Researcher: Which surface of the target does the binder cover? The target is the alkyl hydroperoxide reductase AhpD from Hyphomicrobiales, possibly one domain of it, and the binder is a 69-residue minibinder.

Target sequence: MKFEKIKSLLPDFAKDIKLNLSSLSNETILSENTFAGTVLTSSLTTQNKFLTEMIVEEALEILSEKELNAAYTAASLMAMNNIYYRSIHLISNKNYQSMPANLRMNAIASHGIDEIDFELWSLAASAIKGCGMCLDSHENVLVKKEVSANKIQSALRVASVINATSLSLDSISK

Starting binder: GADDITLSSLTASDDFELKVRMLHVAKDDPDSPEARAWFRNWFRQRFDLDDEADNAAADRLYDEWLASQ

A model of the two together, with the target as the first chain:
């Protein structure tokens, strides 16, 4: 993914974000498919349709149909989970923490793609939403699967840059 | 009954919840009184059980789940 269309649309105040998108494009830490799914899942999580349409256009050249659907699945499930688990963590009354969530997430077991990729994509979504409990859970699973700190950090960096890109592009929808 | 509840009784949703919750509750000691008390309470609510005699079944499931991680 090169982000050429996206970079051409970024306003002057977002010059550092444009440079960071270029740096991400040259990074070789994540495989091409893993990177594209991390970017797509991050973009979906920002709820910026303009950004997401441009990201999907590039992602279709790289991701299989299953990988594309799994990125949507990861963003959708984490949008729910990041609210719930952050809420019960932040509420001073800790009684909710002993209660079953009773939320259906069967797609976590049936996404049809590489488990490490799905976990990294879910981590990226959880970073954007700021759910510490979900971040810790995803990181712990990745570490147990022997995913390097560099790969985990790369997914977090992707989430960070895509979130800033989303905000910066919003300035041109006046 | 409670004795029929095994690792295969846990859904993918249950597994995700346990991963998130036990990492936070157990911290450095999954055998702590706090971790086991939390899981026993969750187990009874999850499977609609009222009886504290079900603690043995909860402890067995917890040990199985930990071993699977």
């Amino acid at each position: 993914m090169k982000f050429e269309k996206i970079k051409s649309l970024l306003p002057d105040f977002a010059k550092d974000i444009k440079l960071n998108l270029s740096s991400l494009s040259n990074e070789t830490i994540l495989s091409e498919n893993t990177f594209a799914g991390t970017v797509l899942t991050s973009s979906l999580t920002t709820q910026n349709k303009f950004l997401t349409e441009m990201i999907v256009e590039e992602a279709l050249e790289i991701l299989s149909e299953k990988e594309l659907n799994a990125a949507y699945t990861a963003a959708s499930l984490m949008a729910m989970n990041n609210i719930y688990y952050r809420s019960i963590h932040l509420i001073s009354n800790k009684n909710y923490q002993s209660m079953p969530a009773n939320l259906r997430m069967n797609a976590i077991a049936s996404h049809g793609i590489d488990e490490i990729d799905f976990e990294l994509w879910s981590l990226a979504a959880s970073a954007i939403k700021g759910c510490g409990m979900c971040l810790d859970s995803h990181e712990n699973v990745l570490v147990k699967k022997e995913v390097s700190a560099n790969k985990i950090q790369s997914a977090l960096r992707v989430a960070s840059v895509i979130n800033a890109t989303s905000l910066s592009l919003d300035s041109i929808s006046k | 009954g409670a004795d029929d509840i095994t690792l295969s009784s846990l859904t993918a949703s249950d597994d995700f919840e346990l991963k998130v919750r036990m990492l936070h509750v157990a911290k450095d000691d999954p055998d702590s009184p706090e971790a086991r008390a939390w899981f026993r309470n969750w187990f009874r609510q999850r499977f609609d059980l009222d009886d504290e005699a079900d603690n043995a079944a909860a402890d067995r499931l917890y040990d199985e789940w930990l071993a699977s991680q």

Modeller: It covers several helices and the loop from Met99 to Met105. The binder's first helix lies across Tyr85 and the stretch from Met133 to Val141, while its second meets Gln97 to Pro100. Every structure and outcome here is computed, not measured. Residues we discuss up to 69 are the binder's, and higher numbers are the target's. The parent is the best design so far.

Researcher: The first trial swaps Phe16 to Leu, Arg21 to Phe, Leu23 to Phe and Gln45 to Lys. Phe16 nestles among Met78, Tyr85, Met105 and Ile108, and Leu23 meets Asp136 and Asn140. Arg21 and Gln45 hydrogen-bond to the backbone of Gln97 and Ser98, respectively. Does the binder become less sticky?

Modeller: Yes, it is predicted to be less sticky, so the parent stays. The variant has no reliable placement, and no single swap can be blamed.

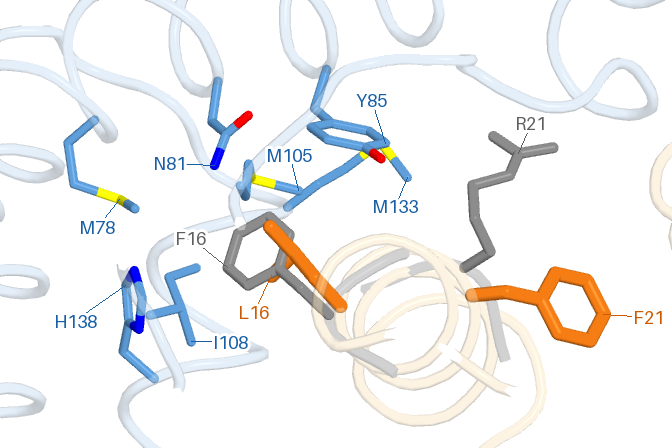
Phe16 to Leu and Arg21 to Phe, laid onto the parent's pose near Tyr85, Met105 and Met133, with old side chains gray, new ones orange and target residues blue. Dashes in these pictures mark polar contacts in a single prediction; some don't hold up in repeat predictions, and the text doesn't count them.

Researcher: Suppose we swap Glu17 to Asp. Glu17 touches Tyr85 and Pro100 and hydrogen-bonds to the Ala101 backbone. What happens?

Modeller: Predicted binding improves, and this becomes the parent. Asp17 keeps the Ala101 bond and adds one to Tyr85. The shorter side chain probably holds its carboxylate at a better distance from the tyrosine hydroxyl.

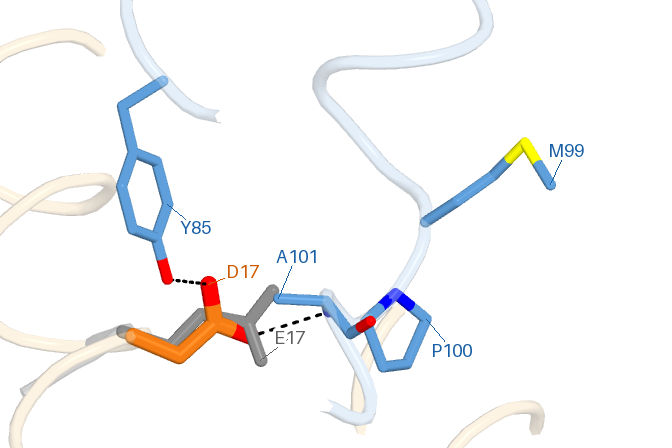
Glu17 to Asp, beside Tyr85, Pro100 and Ala101.

Researcher: Next are Asp17 to Glu, Val20 to Tyr, Arg21 to Tyr and Gln45 to Phe. Val20 rests against Tyr85, Met133 and Ser137, and Arg21 now bonds to the backbone of Tyr96, Gln97 and Met99. Is this an improvement?

Modeller: No, a large predicted regression, with no trustworthy pose. Giving up the hydrogen bonds of Asp17, Arg21 and Gln45 together may be too costly.

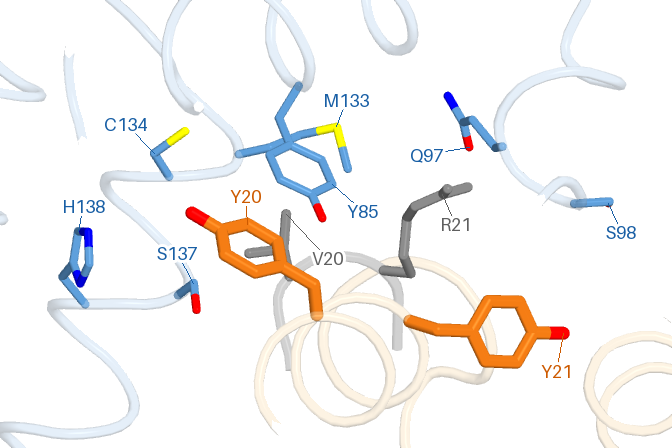
Arg21 to Tyr and Val20 to Tyr, near Tyr85, Gln97 and Ser137.

Researcher: Does it bind better with Asp17 to Thr, Val20 to Thr and Trp42 to Met? Trp42 lies against Pro100.

Modeller: No, the prediction is far worse, and the placement is uncertain. Losing the carboxylate, making position 20 more polar or removing the ring beside Pro100 could each contribute.

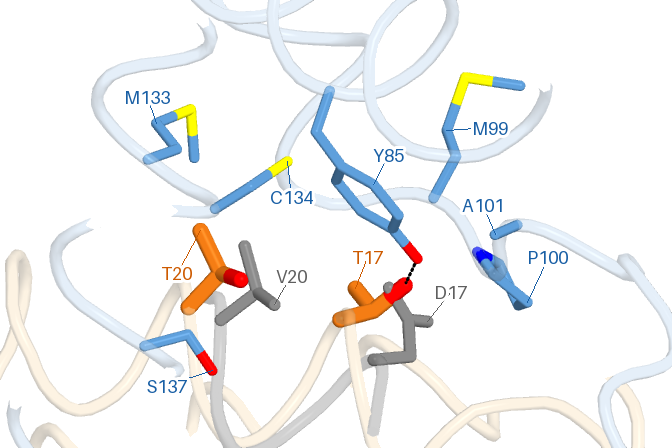
Asp17 to Thr and Val20 to Thr, near Tyr85, Ala101 and Met133.

Researcher: Lys19 touches Val141. Does Lys19 to Arg make the binder less sticky?

Modeller: No, it is predicted to be about equally sticky, so the swap is not kept. Arg19 offers Val141 a similar long, charged side chain. Arg21 gains a bond to Tyr84 without evident benefit.

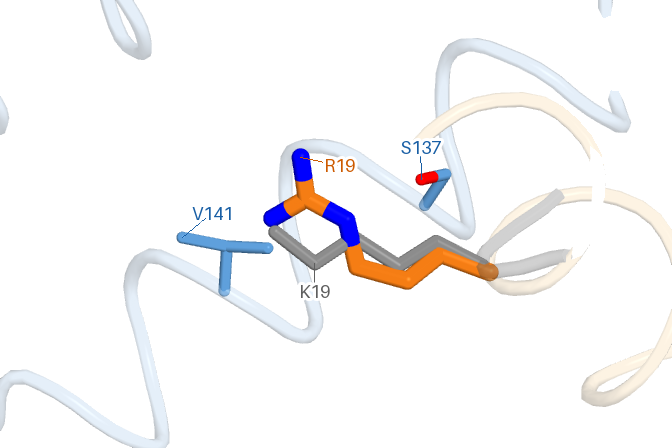
Lys19 to Arg, beside Ser137 and Val141.

Researcher: Suppose we combine Ser9 to Asp, Val20 to Ile and Arg46 to Glu. Ser9 has no steady contact, and Arg46 leans on Pro100.

Modeller: Predicted binding changes little, and the parent stays. Ile20 additionally reaches Cys134, but Glu46 only grazes Pro100 and Lys19 leaves Val141. Small gains and losses may cancel.

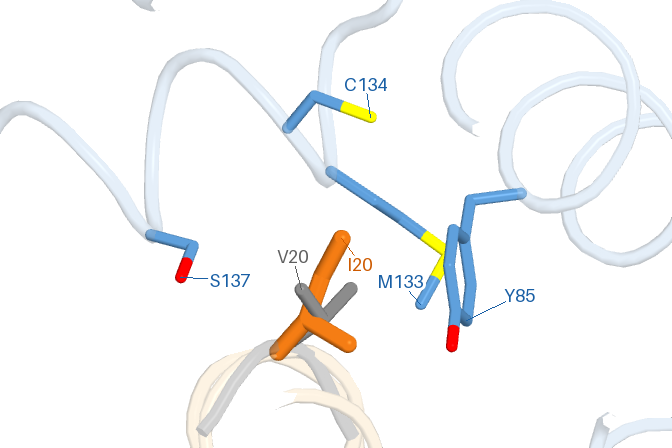
Val20 to Ile, among Tyr85, Met133, Cys134 and Ser137.

Researcher: Are Ser13 to Trp, Arg21 to Val and Trp42 to Ser an improvement? Ser13 bonds to the backbone of Leu103 and Met105.

Modeller: No, a large computed regression, without a dependable pose. Valine cannot make arginine's side-chain hydrogen bonds, and the other swaps plausibly disturb the hold on the loop.

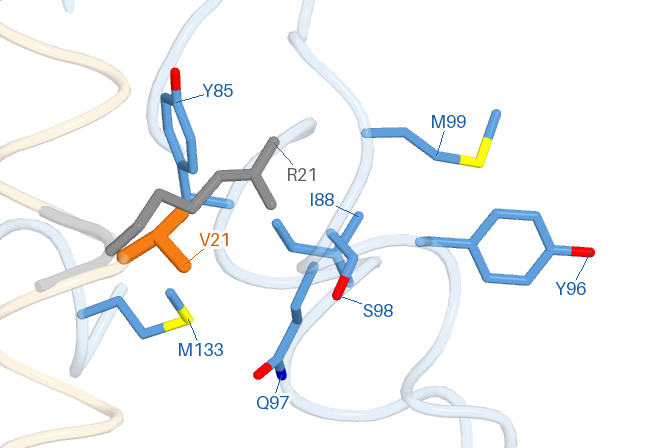
Arg21 to Val, near Tyr96, Gln97 and Met99.

Researcher: Does it bind better with Phe16 to Leu, Asp17 to Lys, Lys19 to Ala and Arg46 to Phe? The old residues contact Met105, Tyr85, Val141 and Pro100, respectively.

Modeller: No, it is predicted to bind far worse and finds no convincing position. Lysine cannot accept hydrogen bonds as Asp17 does, which is one possible cause.

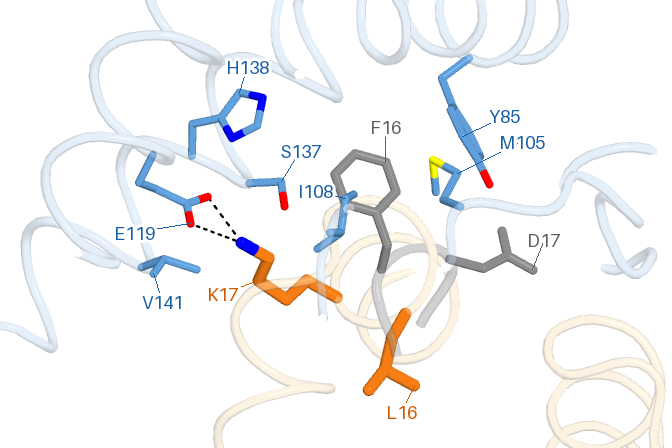
Phe16 to Leu and Asp17 to Lys, near Tyr85, Met105 and Ile108.

Researcher: Is it less sticky with Val20 to Thr, Trp42 to Ile and Gln69 to Trp? Gln69 just brushes Lys144.

Modeller: Yes, less sticky by prediction, again with an unsettled pose. Both trials with Thr20 also remove Trp42, so their effects cannot be separated.

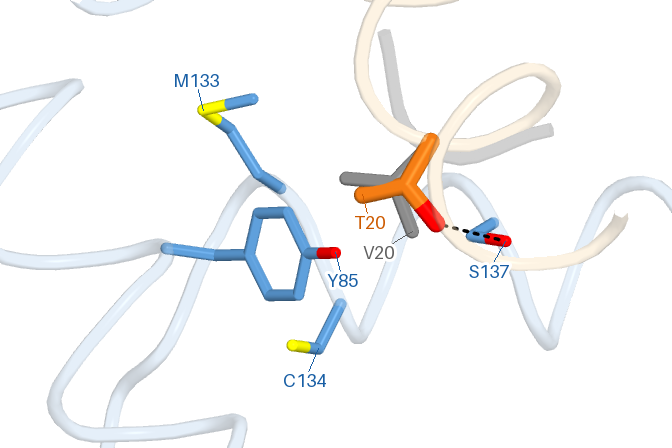
Val20 to Thr, near Tyr85, Met133 and Ser137.

Researcher: Suppose we swap Val20 to Tyr, Arg21 to His and Leu23 to Thr. Leu23 currently covers Asp136, Ser137 and Asn140.

Modeller: Predicted binding weakens. Tyr20 bonds to His138, but His21 keeps only the Gln97 backbone bond, and Thr23 loses Asn140. Phe16 also loses Asn81 and Tyr85, which Tyr20 touches, so the two rings may compete for space.

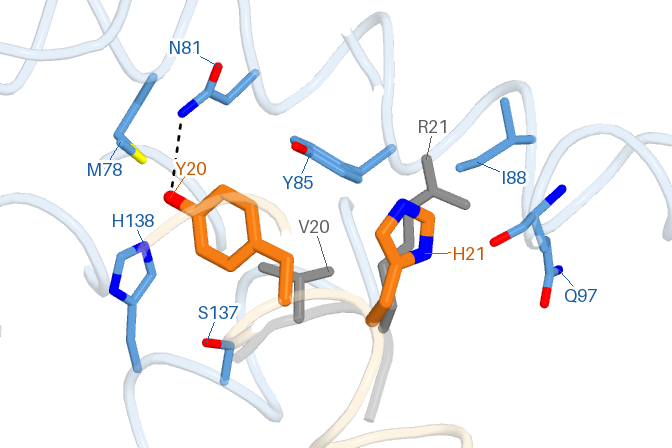
Arg21 to His and Val20 to Tyr, near Tyr85, Gln97 and His138.

Researcher: Is Phe16 to Leu with Val20 to Tyr an improvement? In the parent, both old residues touch Tyr85, and Phe16 also reaches Asn81 and His138.

Modeller: Yes, a predicted improvement, and the new parent. Leu16 keeps Met105 and Ile108, while Tyr20 lies against Tyr85 and Cys134 and hydrogen-bonds to Asn81 and His138. Leucine probably makes room for a ring that can also satisfy polar neighbours, though neither swap appears alone.

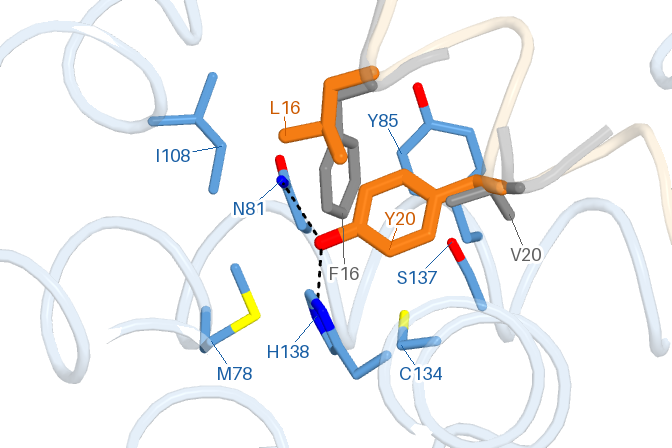
Val20 to Tyr and Phe16 to Leu, among Asn81, Tyr85, Ile108 and His138.

Researcher: Does it bind better with Ser13 to Lys, Leu16 to Asn, Arg21 to Lys and Gln69 to Met? Ser13 now bonds to Met105 and Asn106, and Arg21 to the Gln97 and Met99 backbone.

Modeller: No, the prediction is about the same, so the parent stays. Lys21 preserves both bonds, suggesting that another long, positive donor can serve. Asn16 loses Ile108, and Lys13 bonds to Asn102 but sits near the like-charged Arg104.

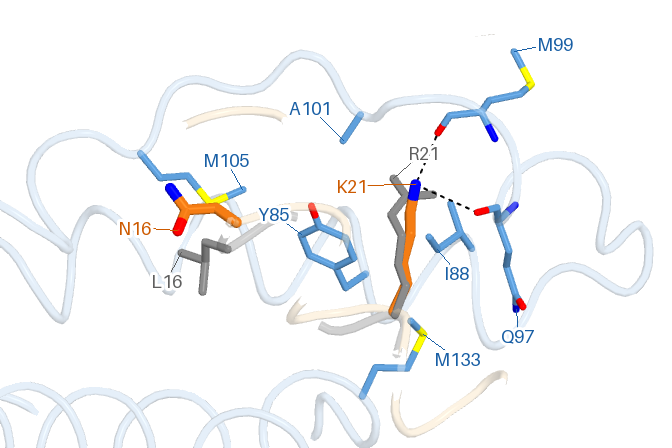
Arg21 to Lys and Leu16 to Asn, near Gln97, Met99 and Met105.

Researcher: Is it less sticky with Leu16 to Gln, Trp38 to Gln and Arg46 to Ile? Trp38 touches Ser98 and bonds to the Gln97 backbone.

Modeller: Yes, it is modelled as less sticky. Gln16 and Ile46 keep their predecessors' neighbours, but Gln38 lacks the backbone bond, and Arg21 slips off Tyr85 and Met133. Those losses may explain the decline.

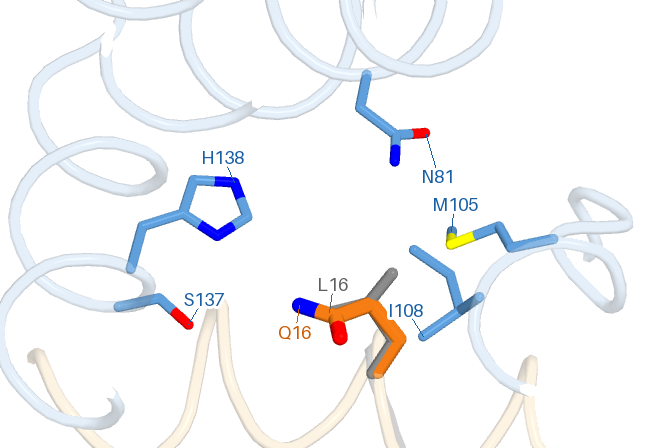
Leu16 to Gln, beside Met105 and Ile108.

Researcher: Suppose we swap Lys19 to Arg, Met22 to Val and Asp54 to Ala. Lys19 now only skims Ser137, and the others have no lasting target contact.

Modeller: Predicted binding improves, and all three carry forward. The Arg19 backbone bonds to Ser137, while Val22 and Ala54 still make no steady contact. Arg19 alone made little difference in an earlier parent, so the cause is unclear.

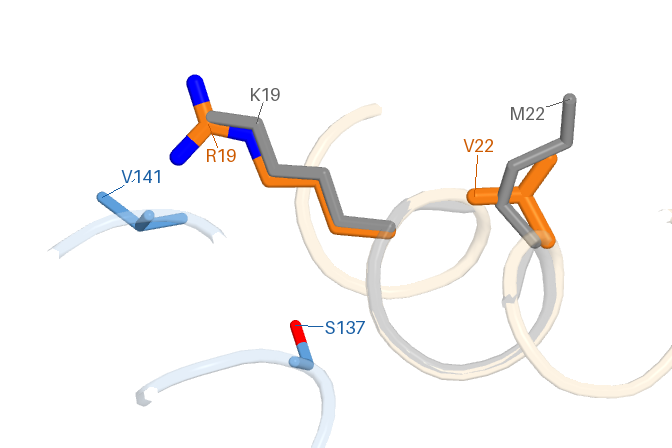
Lys19 to Arg and Met22 to Val, with Ser137 and Val141.

Researcher: Are Ala12 to Ser, Arg21 to Phe and Leu23 to Ala an improvement? Ala12 grazes Asn106 to Ala109, Arg21 bonds to the Tyr96, Gln97 and Met99 backbone, and Leu23 meets Asp136 and Asn140.

Modeller: No, a large predicted regression. Ala23 keeps those neighbours and Ser12 touches Met105, but Phe21 only brushes Met133. Ser13 shifts toward Asn102 and Leu103, suggesting that the helix slides.

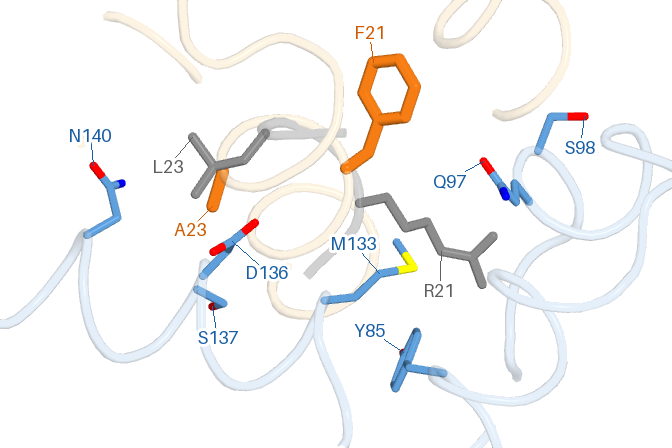
Arg21 to Phe and Leu23 to Ala, near Gln97, Met133 and Asp136.

Researcher: Does it bind better with Asp15 to Gln, Lys27 to Gly, Gln45 to Met and Trp65 to Phe? Only Gln45 steadily touches the target, at Met99 and Pro100.

Modeller: Yes, better in the prediction, and this becomes the parent. Met45 meets the same pair, whose nonpolar surfaces may suit it. The Arg19 side chain now bonds to Ser137 and His138 and touches Val141. No one swap can take the credit.

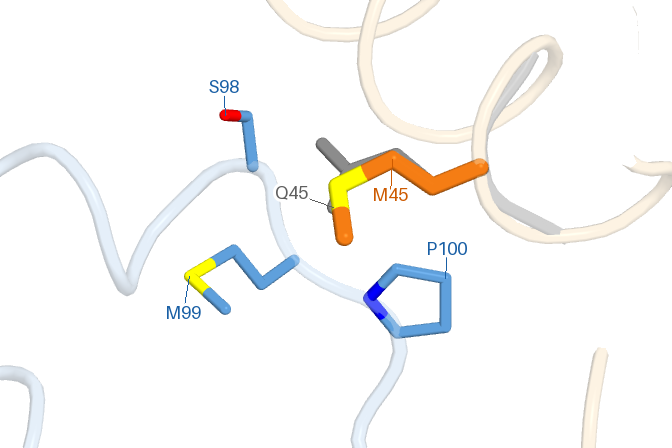
Gln45 to Met, beside Ser98, Met99 and Pro100.

Researcher: Is it less sticky with Arg21 to Phe alone? Arg21 has the same backbone partners and rests against Tyr85 and Met133.

Modeller: Yes, predicted to be far less sticky. Phe21 scarcely reaches Gln97, and Ser13 loses its backbone bonds to Met105 and Asn106. A phenyl ring cannot donate hydrogen bonds to carbonyls, so the helix probably loses an anchor.

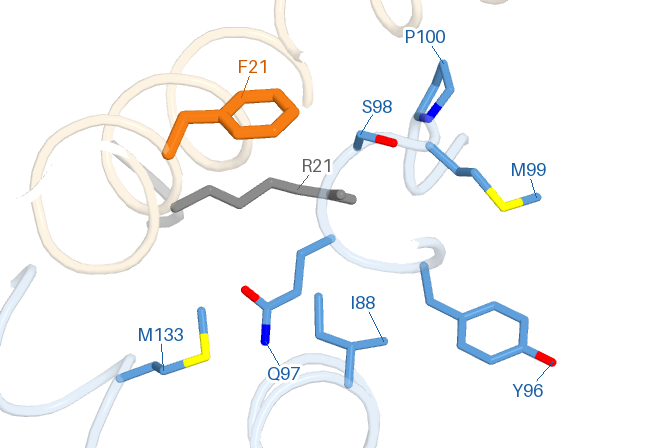
Arg21 to Phe, near Tyr96, Gln97, Met99 and Met133.

Researcher: Which design is best overall?

Modeller: The parent that introduced Met45. It is predicted to bind far better than the start, with a confidently modelled interface in which Arg19 also forms a salt bridge with Glu119.

Final binder: GADDITLSSLTASDQLDLRYRVLHVAGDDPDSPEARAWFRNWFRMRFDLDDEAANAAADRLYDEFLASQ

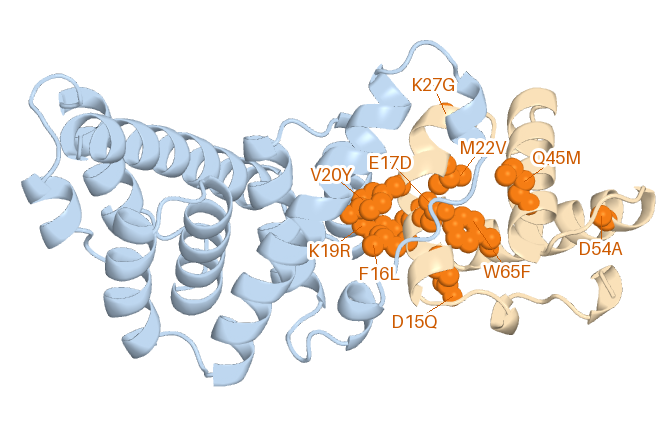
The final complex, with the target pale blue, the binder pale orange and side chains that differ from the start as orange spheres.

Researcher: What does this target want from a binder?

Modeller: The predictions favor a long, positive donor at 21 for the backbone around Gln97 and Met99, and Asp17 for Tyr85 and Ala101. They favor Tyr20 reaching His138, paired with the smaller Leu16 against Met105 and Ile108. With less direct evidence, they support Ser13 beside Met105 and Asn106, Arg19 near Glu119, Leu23 against Asp136 and Asn140, and Trp38, Trp42 and Met45 along Gln97 to Pro100.

Above all, they argue against phenylalanine at 21. Other rings or valine there, replacements for Asp17, and loss of Trp38 or Trp42 also accompany weaker predicted binding, though always alongside other swaps.